The target is a bacterial YncE family protein.

Target sequence: MYAQSLFKIDIDAGTSELVMNTTLRPRHLNVTEDGKTLYMTVSSANTIYKIDTETDEIVDEVSPGLEPRSVTLSPDETALYVVNYNEATVSKIRTSDMTVIQKVNVDADPIGIDYDPVTNTVWVACYNGAIYVFDDQSTPL

Starting nanobody (VHH) sequence: QVQLQESGGGLVQPGGSLRLSCAASGSISSFKELGWYRQPPGKQREWVATIDNGGSTLYADSVKGRFAISRDNAKNTVYLQMNDLKPEDTAVYYCNAQSRSSNSWGQGTQVTVSS

Computed backbone of the complex, before any changes:
Amino acid sequence: MYAQSLFKIDIDAGTSELVMNTTLRPRHLNVTEDGKTLYMTVSSANTIYKIDTETDEIVDEVSPGLEPRSVTLSPDETALYVVNYNEATVSKIRTSDMTVIQKVNVDADPIGIDYDPVTNTVWVACYNGAIYVFDDQSTPL
Amino acid sequence: QVQLQESGGGLVQPGGSLRLSCAASGSISSFKELGWYRQPPGKQREWVATIDNGGSTLYADSVKGRFAISRDNAKNTVYLQMNDLKPEDTAVYYCNAQSRSSNSWGQGTQVTVSS
Repeated sequence: MYAQSLFKIDIDAGTSELVMNTTLRPRHLNVTEDGKTLYMTVSSANTIYKIDTETDEIVDEVSPGLEPRSVTLSPDETALYVVNYNEATVSKIRTSDMTVIQKVNVDADPIGIDYDPVTNTVWVACYNGAIYVFDDQSTPL
Repeated sequence: QVQLQESGGGLVQPGGSLRLSCAASGSISSFKELGWYRQPPGKQREWVATIDNGGSTLYADSVKGRFAISRDNAKNTVYLQMNDLKPEDTAVYYCNAQSRSSNSWGQGTQVTVSS
């Protein structure tokens, strides 16, 4: 049973709070180190929402590509990287204004993404078993 | 939801040029992203180019320097100028408009590059 909603859970109290109904399929979340900003991919909306966690409001959004799934932040949190499953691309997004500043084709079914801060590389896992690695020394923000 | 219709495809020799048009049934000025995709014979659809509502453009490496995406908001039309065409550019080309909750696709226009 799928609720298509975002919930906030207080683990110590064992309670949950409905934050919003998405009406479309939310897929992945990524939160900033300070906990104040949440990024949520909504696959069937082809959207990433930028959410203020204090107010629980959507404060910005971007259309990164078709069927966004996994998302990760750069270590300095100035960029998001998202896999777009239904177009086989990865998008780089500047977080300050939620703008797609780079997109690359991967020729696979990308489902997972992560940032390696030691090498400054972005790692993409594809459903067909391929792994792509990209150097994050492209366009400055 | 806006409807999109591509035109301008055809048969062209290597090194030639084509200009694709994508006419929208409504305003394109409110979409955050407009783009072109292509599906080569027997292969999955791939991204070609996008233009955002601020006019910034991005291109796939395989077409960079040869293709130019543009938009005319007054005519509700998106264009793809394709220069120096190669056999590997042979594909059905699709226009796409992306919004917050959905996207719109055209029916596609065939581009064939052969000698």

All structures and binding effects described here are computed predictions, not laboratory measurements.

The first mutant changes the binder's CDR3 loop, with R to F at position 100 and S to N at position 101. R100 lies against target E61 and forms a salt bridge with it, while S101 grazes target L24 and A45. The predicted grip of this mutant on the target loosens sharply. The model cannot place it reliably, so its contacts are unknown. Losing the charge pair is a plausible cause, though the two mutations cannot be separated. The starting design remains the parent sequence, the best so far and the basis for further mutation.

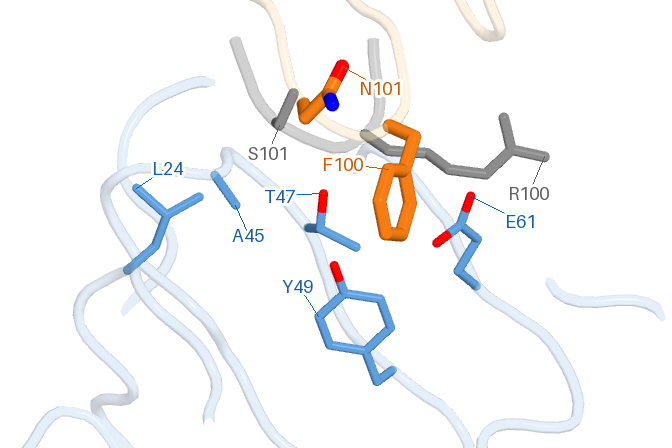
R to F at position 100 and S to N at position 101 are overlaid on the parent pose, with old side chains gray, new ones orange, and target L24, A45, T47, Y49 and E61 blue. Only one of the repeated predictions is pictured each time, with dashes for its possible hydrogen bonds; the description keeps to bonds found in a majority of the models.

Next come L to V at position 58, in CDR2, and N to W at position 103, in CDR3. L58 rests on target V100, I101 and Q102, and N103 brushes target N46 and L66. Given these mutations, the model expects greatly diminished binding. No dependable complex emerges. Valine may fall short of the target strand, or tryptophan may crowd its neighbors.

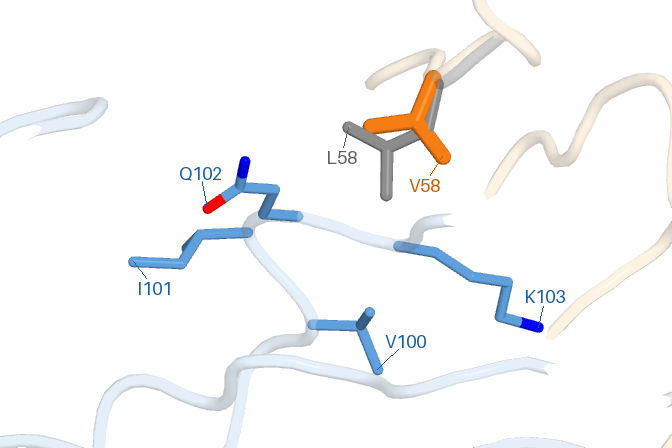
L to V at position 58 is overlaid on the parent pose beside target V100, I101, Q102 and K103.

Another mutant pairs K to Y at position 32, in CDR1, with S to H at position 99, in CDR3. K32 also makes a salt bridge to target E61, and S99 lightly meets target A45, T47 and S63. With this pair, the modelled association seems to deteriorate severely. The binding pose is uncertain, but lost charge or added bulk could be responsible.

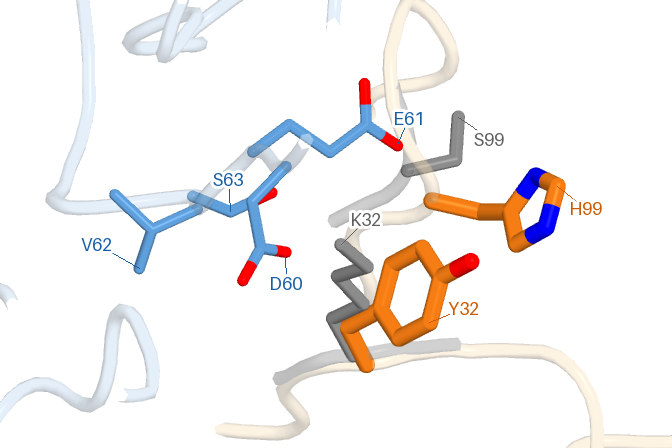
K to Y at position 32 and S to H at position 99 are overlaid on the parent pose near target D60, E61, V62 and S63.

E to A at position 33 shortens a CDR1 side chain that only skims target S63, V100 and K103. The predicted grip tightens, and this mutant becomes the parent sequence. A33 keeps just a faint contact with target S63. The benefit may come from removing a charged group that is costly to shield from water and has no firm partner.

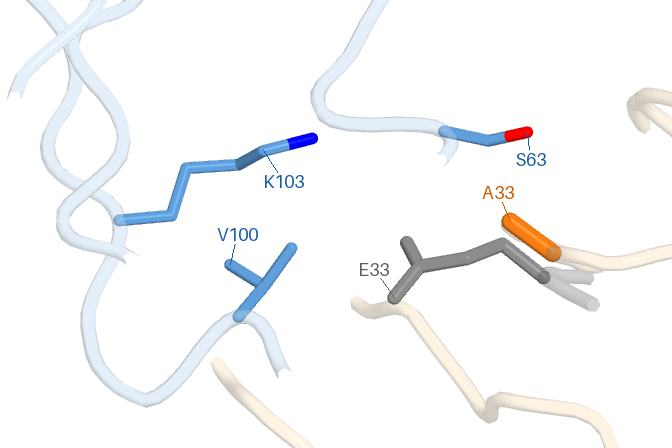
E to A at position 33 is shown with target S63, V100 and K103.

A to V at position 33 follows, together with N to T at position 103. In the current parent, A33 grazes target S63 and N103 leans on target L66. Given both mutations, the model expects improved binding, and both are carried forward. V33 still only grazes S63, T103 lightly meets target N46 and L66, and binder L58 loses its packing against target I101. These contacts do not explain the gain.

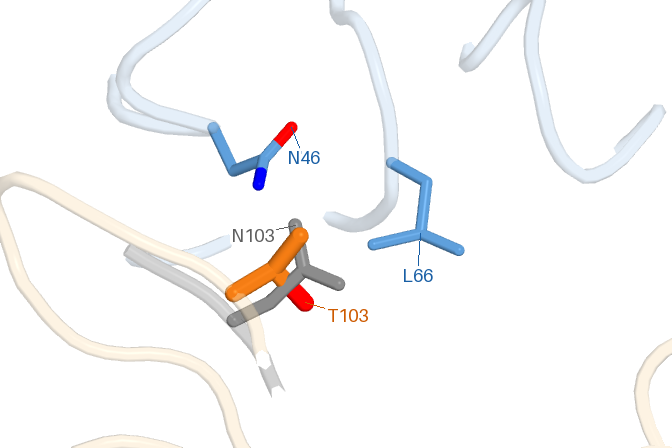
N to T at position 103 is shown with target N46 and L66.

V to H at position 33 puts a polar ring where valine brushes target S63. With histidine, the computed association seems to deteriorate greatly, so valine stays. Yet H33 presses against S63 and hydrogen bonds to its backbone, while binder L58 and T103 gain packing against target I101 and L66, respectively. Accommodating the ring may cost more than these contacts repay.

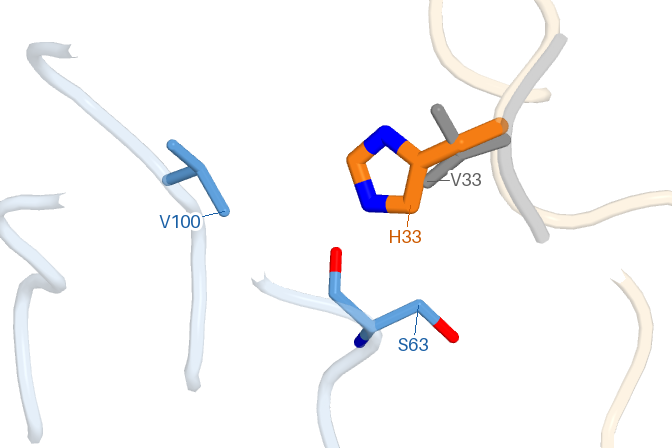
V to H at position 33 is shown with target S63 and V100.

L to G at position 58 removes the side chain that sits against target V100 and Q102. The predicted grip loosens markedly, and leucine is retained. G58 makes no lasting contact with the target. Leucine probably supplies useful nonpolar cover for this strand, and glycine may also make the binder's backbone too flexible.

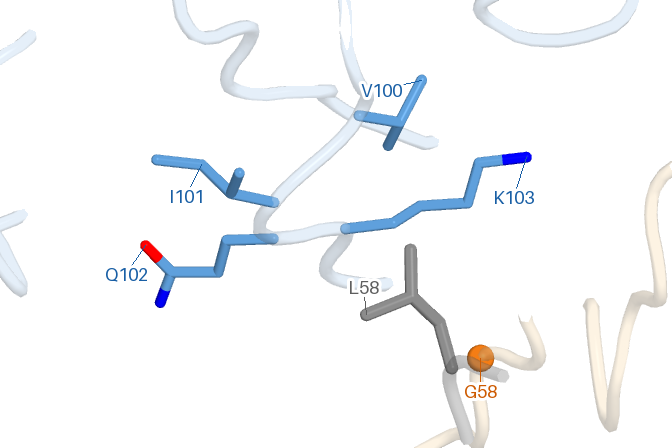
L to G at position 58 is shown with target V100, I101, Q102 and K103.

V to E at position 33 restores the starting residue in place of the valine skimming target S63. Given glutamate, the model expects diminished binding, and the parent sequence stands. E33 reaches target S63 and V100 only marginally and forms no salt bridge, again suggesting that an unpaired charge suits this site poorly.

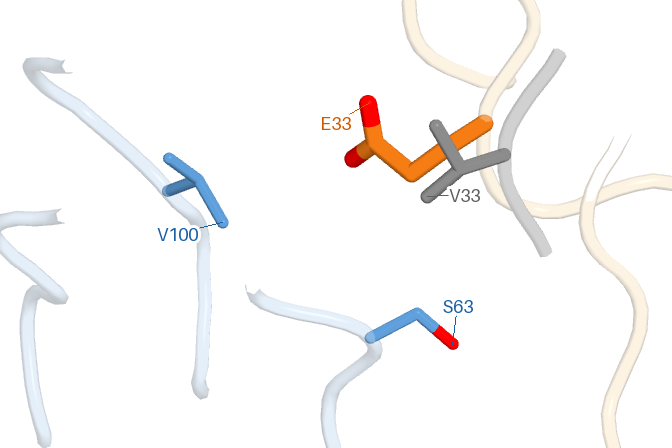
V to E at position 33 is shown with target S63 and V100.

In CDR3, N to L at position 96 accompanies R to K at position 100. N96 just reaches target L66, and R100 pairs with target E61. With these mutations, the predicted association seems to deteriorate steeply, and neither is kept. The model finds no trustworthy pose. Lysine preserves the charge but may lack arginine's reach and hydrogen bonding geometry, although the leucine could equally be at fault.

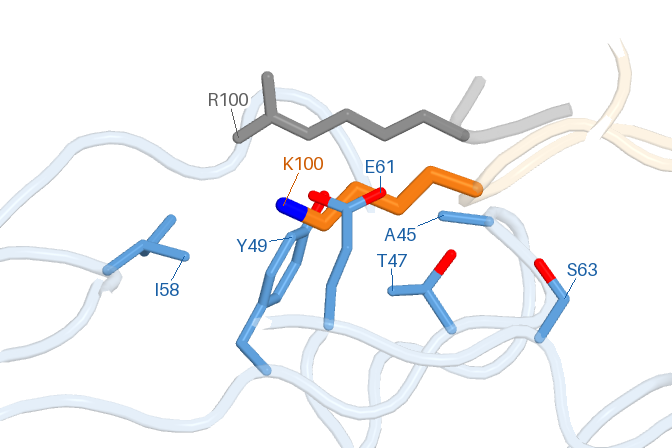
R to K at position 100 is overlaid on the parent pose near target A45, T47, Y49, E61 and S63.

G to D at position 54 alters a CDR2 residue that has no persistent contact with the target. The modelled grip tightens, and D54 joins the parent sequence. Aspartate makes no steady contact either, so direct interactions do not account for the result. An effect on loop shape or longer-range electrostatics is possible.

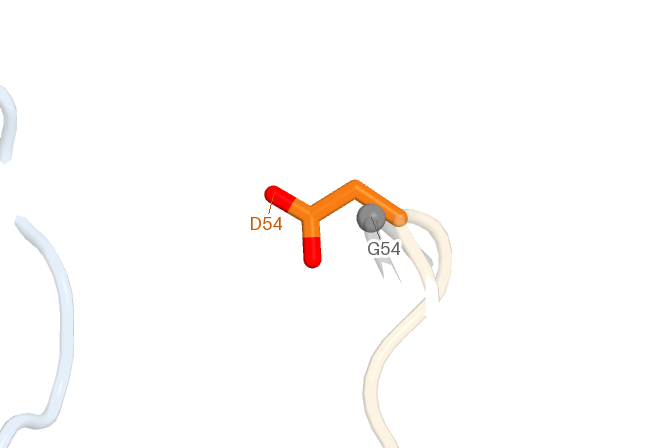
G to D at position 54 is shown with no target residue near enough to draw.

The next mutant combines T to Y at position 50, in CDR2, with N to R at position 96. T50 brushes target K103, and N96 brushes target L66. Given the larger side chains, the model expects essentially unaltered binding, and the parent sequence is unchanged. Y50 settles against target V100 and R96 against L66. Binder L58 regains target I101, and binder Q98 hydrogen bonds to target N46. However, Q98 loses its packing against L66, as does binder W47 against target N105, so gains and losses may cancel.

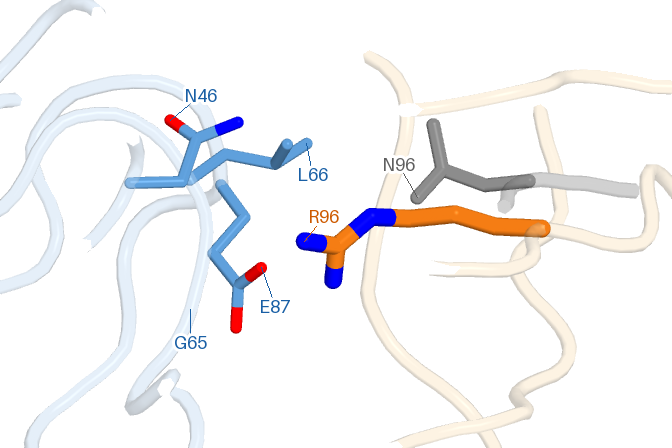
N to R at position 96 is shown with target N46, G65, L66 and E87.

V to A at position 33, on its own, trims the side chain that grazes target S63. With alanine, the computed association seems to deteriorate, and valine remains. A33 has no stable target contact here. In this setting, valine may offer a useful amount of nonpolar bulk without glutamate's charge or histidine's ring.

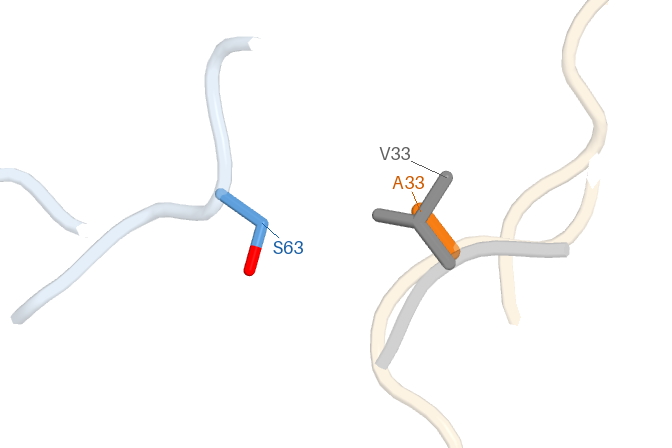
V to A at position 33 is shown with target S63.

R to L at position 100 replaces the arginine paired with target E61 by a nonpolar residue. The predicted grip loosens drastically, and the mutation is discarded. L100 only skims target A45, T47 and E61, and a hydrogen bond that the current parent makes from T103 to target N46 disappears. This single mutation supports the inference that the arginine's salt bridge anchors CDR3.

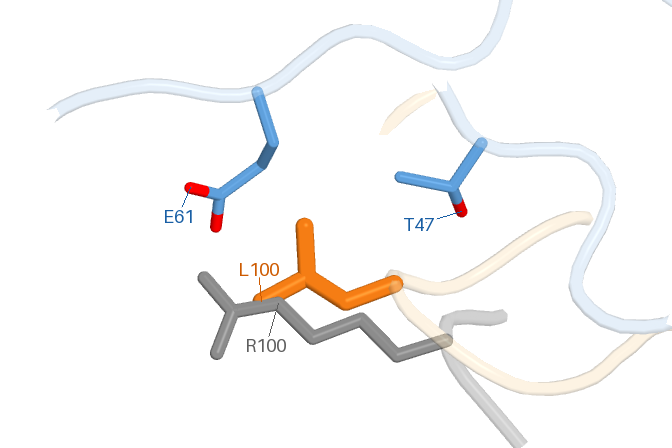
R to L at position 100 is shown with target T47 and E61.

K to R at position 32 exchanges the other partner of target E61 for a different positive residue. Given arginine, the model expects much the same binding, so lysine stays. R32 keeps the salt bridge and adds hydrogen bonds to target T47, S63 and the backbone of A45. The charge is probably what matters, with the added bonds merely replacing bonds to water.

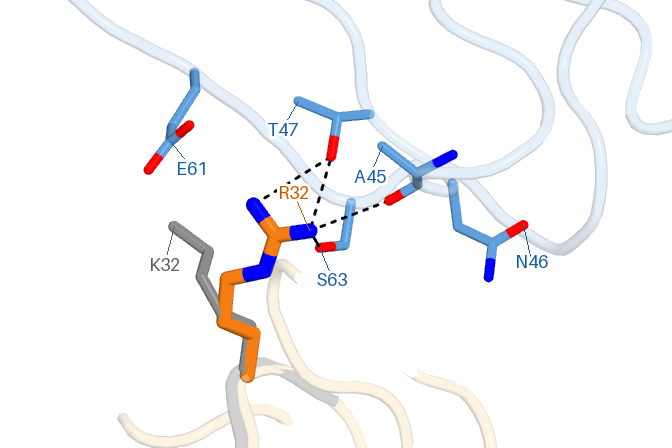
K to R at position 32 is shown with target A45, N46, T47, E61 and S63.

V to A at position 33 now appears with D to W at position 52, in CDR2. V33 lightly meets target S63, while D52 has no regular contact with the target. With this pair, the predicted association seems to improve, and the mutant becomes the parent sequence. W52 lies against target V100 and hydrogen bonds to the backbone of S63, A33 grazes S63, and binder L58 again packs against target I101. Because alanine alone is unfavorable in the same parent, tryptophan likely drives the gain, its ring offering both a nonpolar face and a hydrogen bond donor. Whether alanine helps make room for it is untested.

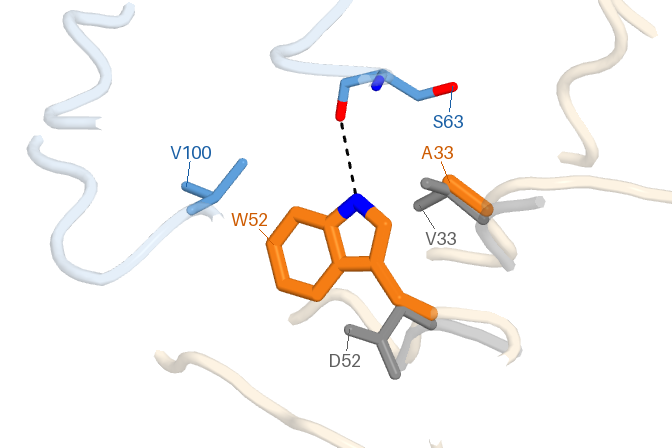
D to W at position 52 and V to A at position 33 are shown with target S63 and V100.

S to G at position 101 and S to Y at position 102 change two CDR3 residues without sustained target contacts. The modelled grip neither tightens nor loosens appreciably, and the parent sequence is retained. G101 brushes target L24, S44 and A45, while Y102 finds no steady partner. Binder R100 gains packing and a hydrogen bond with target Y49, perhaps offset by the loss of the bond between binder T103 and target N46.

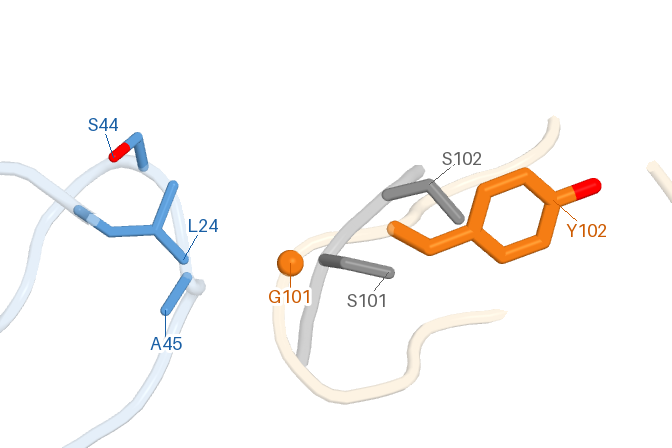
S to G at position 101 and S to Y at position 102 are shown with target L24, S44 and A45.

The best design overall carries E to A at position 33, D to W at position 52, G to D at position 54 and N to T at position 103. It is predicted to bind far better than the starting nanobody, and its interface is modelled with confidence.

Final sequence: QVQLQESGGGLVQPGGSLRLSCAASGSISSFKALGWYRQPPGKQREWVATIWNDGSTLYADSVKGRFAISRDNAKNTVYLQMNDLKPEDTAVYYCNAQSRSSTSWGQGTQVTVSS

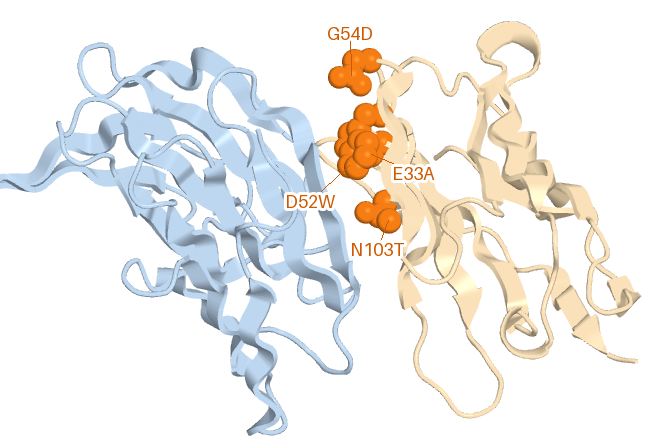
The whole final complex is shown with the target pale blue, the binder pale orange, and side chains that differ from the start as orange spheres.

Against this target, the predictions favor two positive binder residues facing target E61: lysine or arginine at position 32, and arginine at position 100. They also favor nonpolar cover around target V100, supplied by binder L58 and W52, with the latter also bonding to the backbone of target S63. Binder position 33 does best small and nonpolar, as valine or, alongside W52, alanine. Aspartate is favored at position 54 for reasons the contacts leave open, and T103 can hydrogen bond to target N46, though its own contribution is never isolated.

The rest of the modelled interface comes from residues that no mutant tests. Binder Y37, Q98 and W105 gather around target L66, Y37 also hydrogen bonds to target E87, binder R45 bonds to the backbone of target N86, and binder W47 lies across target T89, K103 and N105.

The predictions argue against giving up a salt bridge to target E61, stripping the side chain from binder position 58, or placing glutamate or histidine at position 33. Extra contacts alone are a poor guide, since several mutants add them with no gain in predicted binding.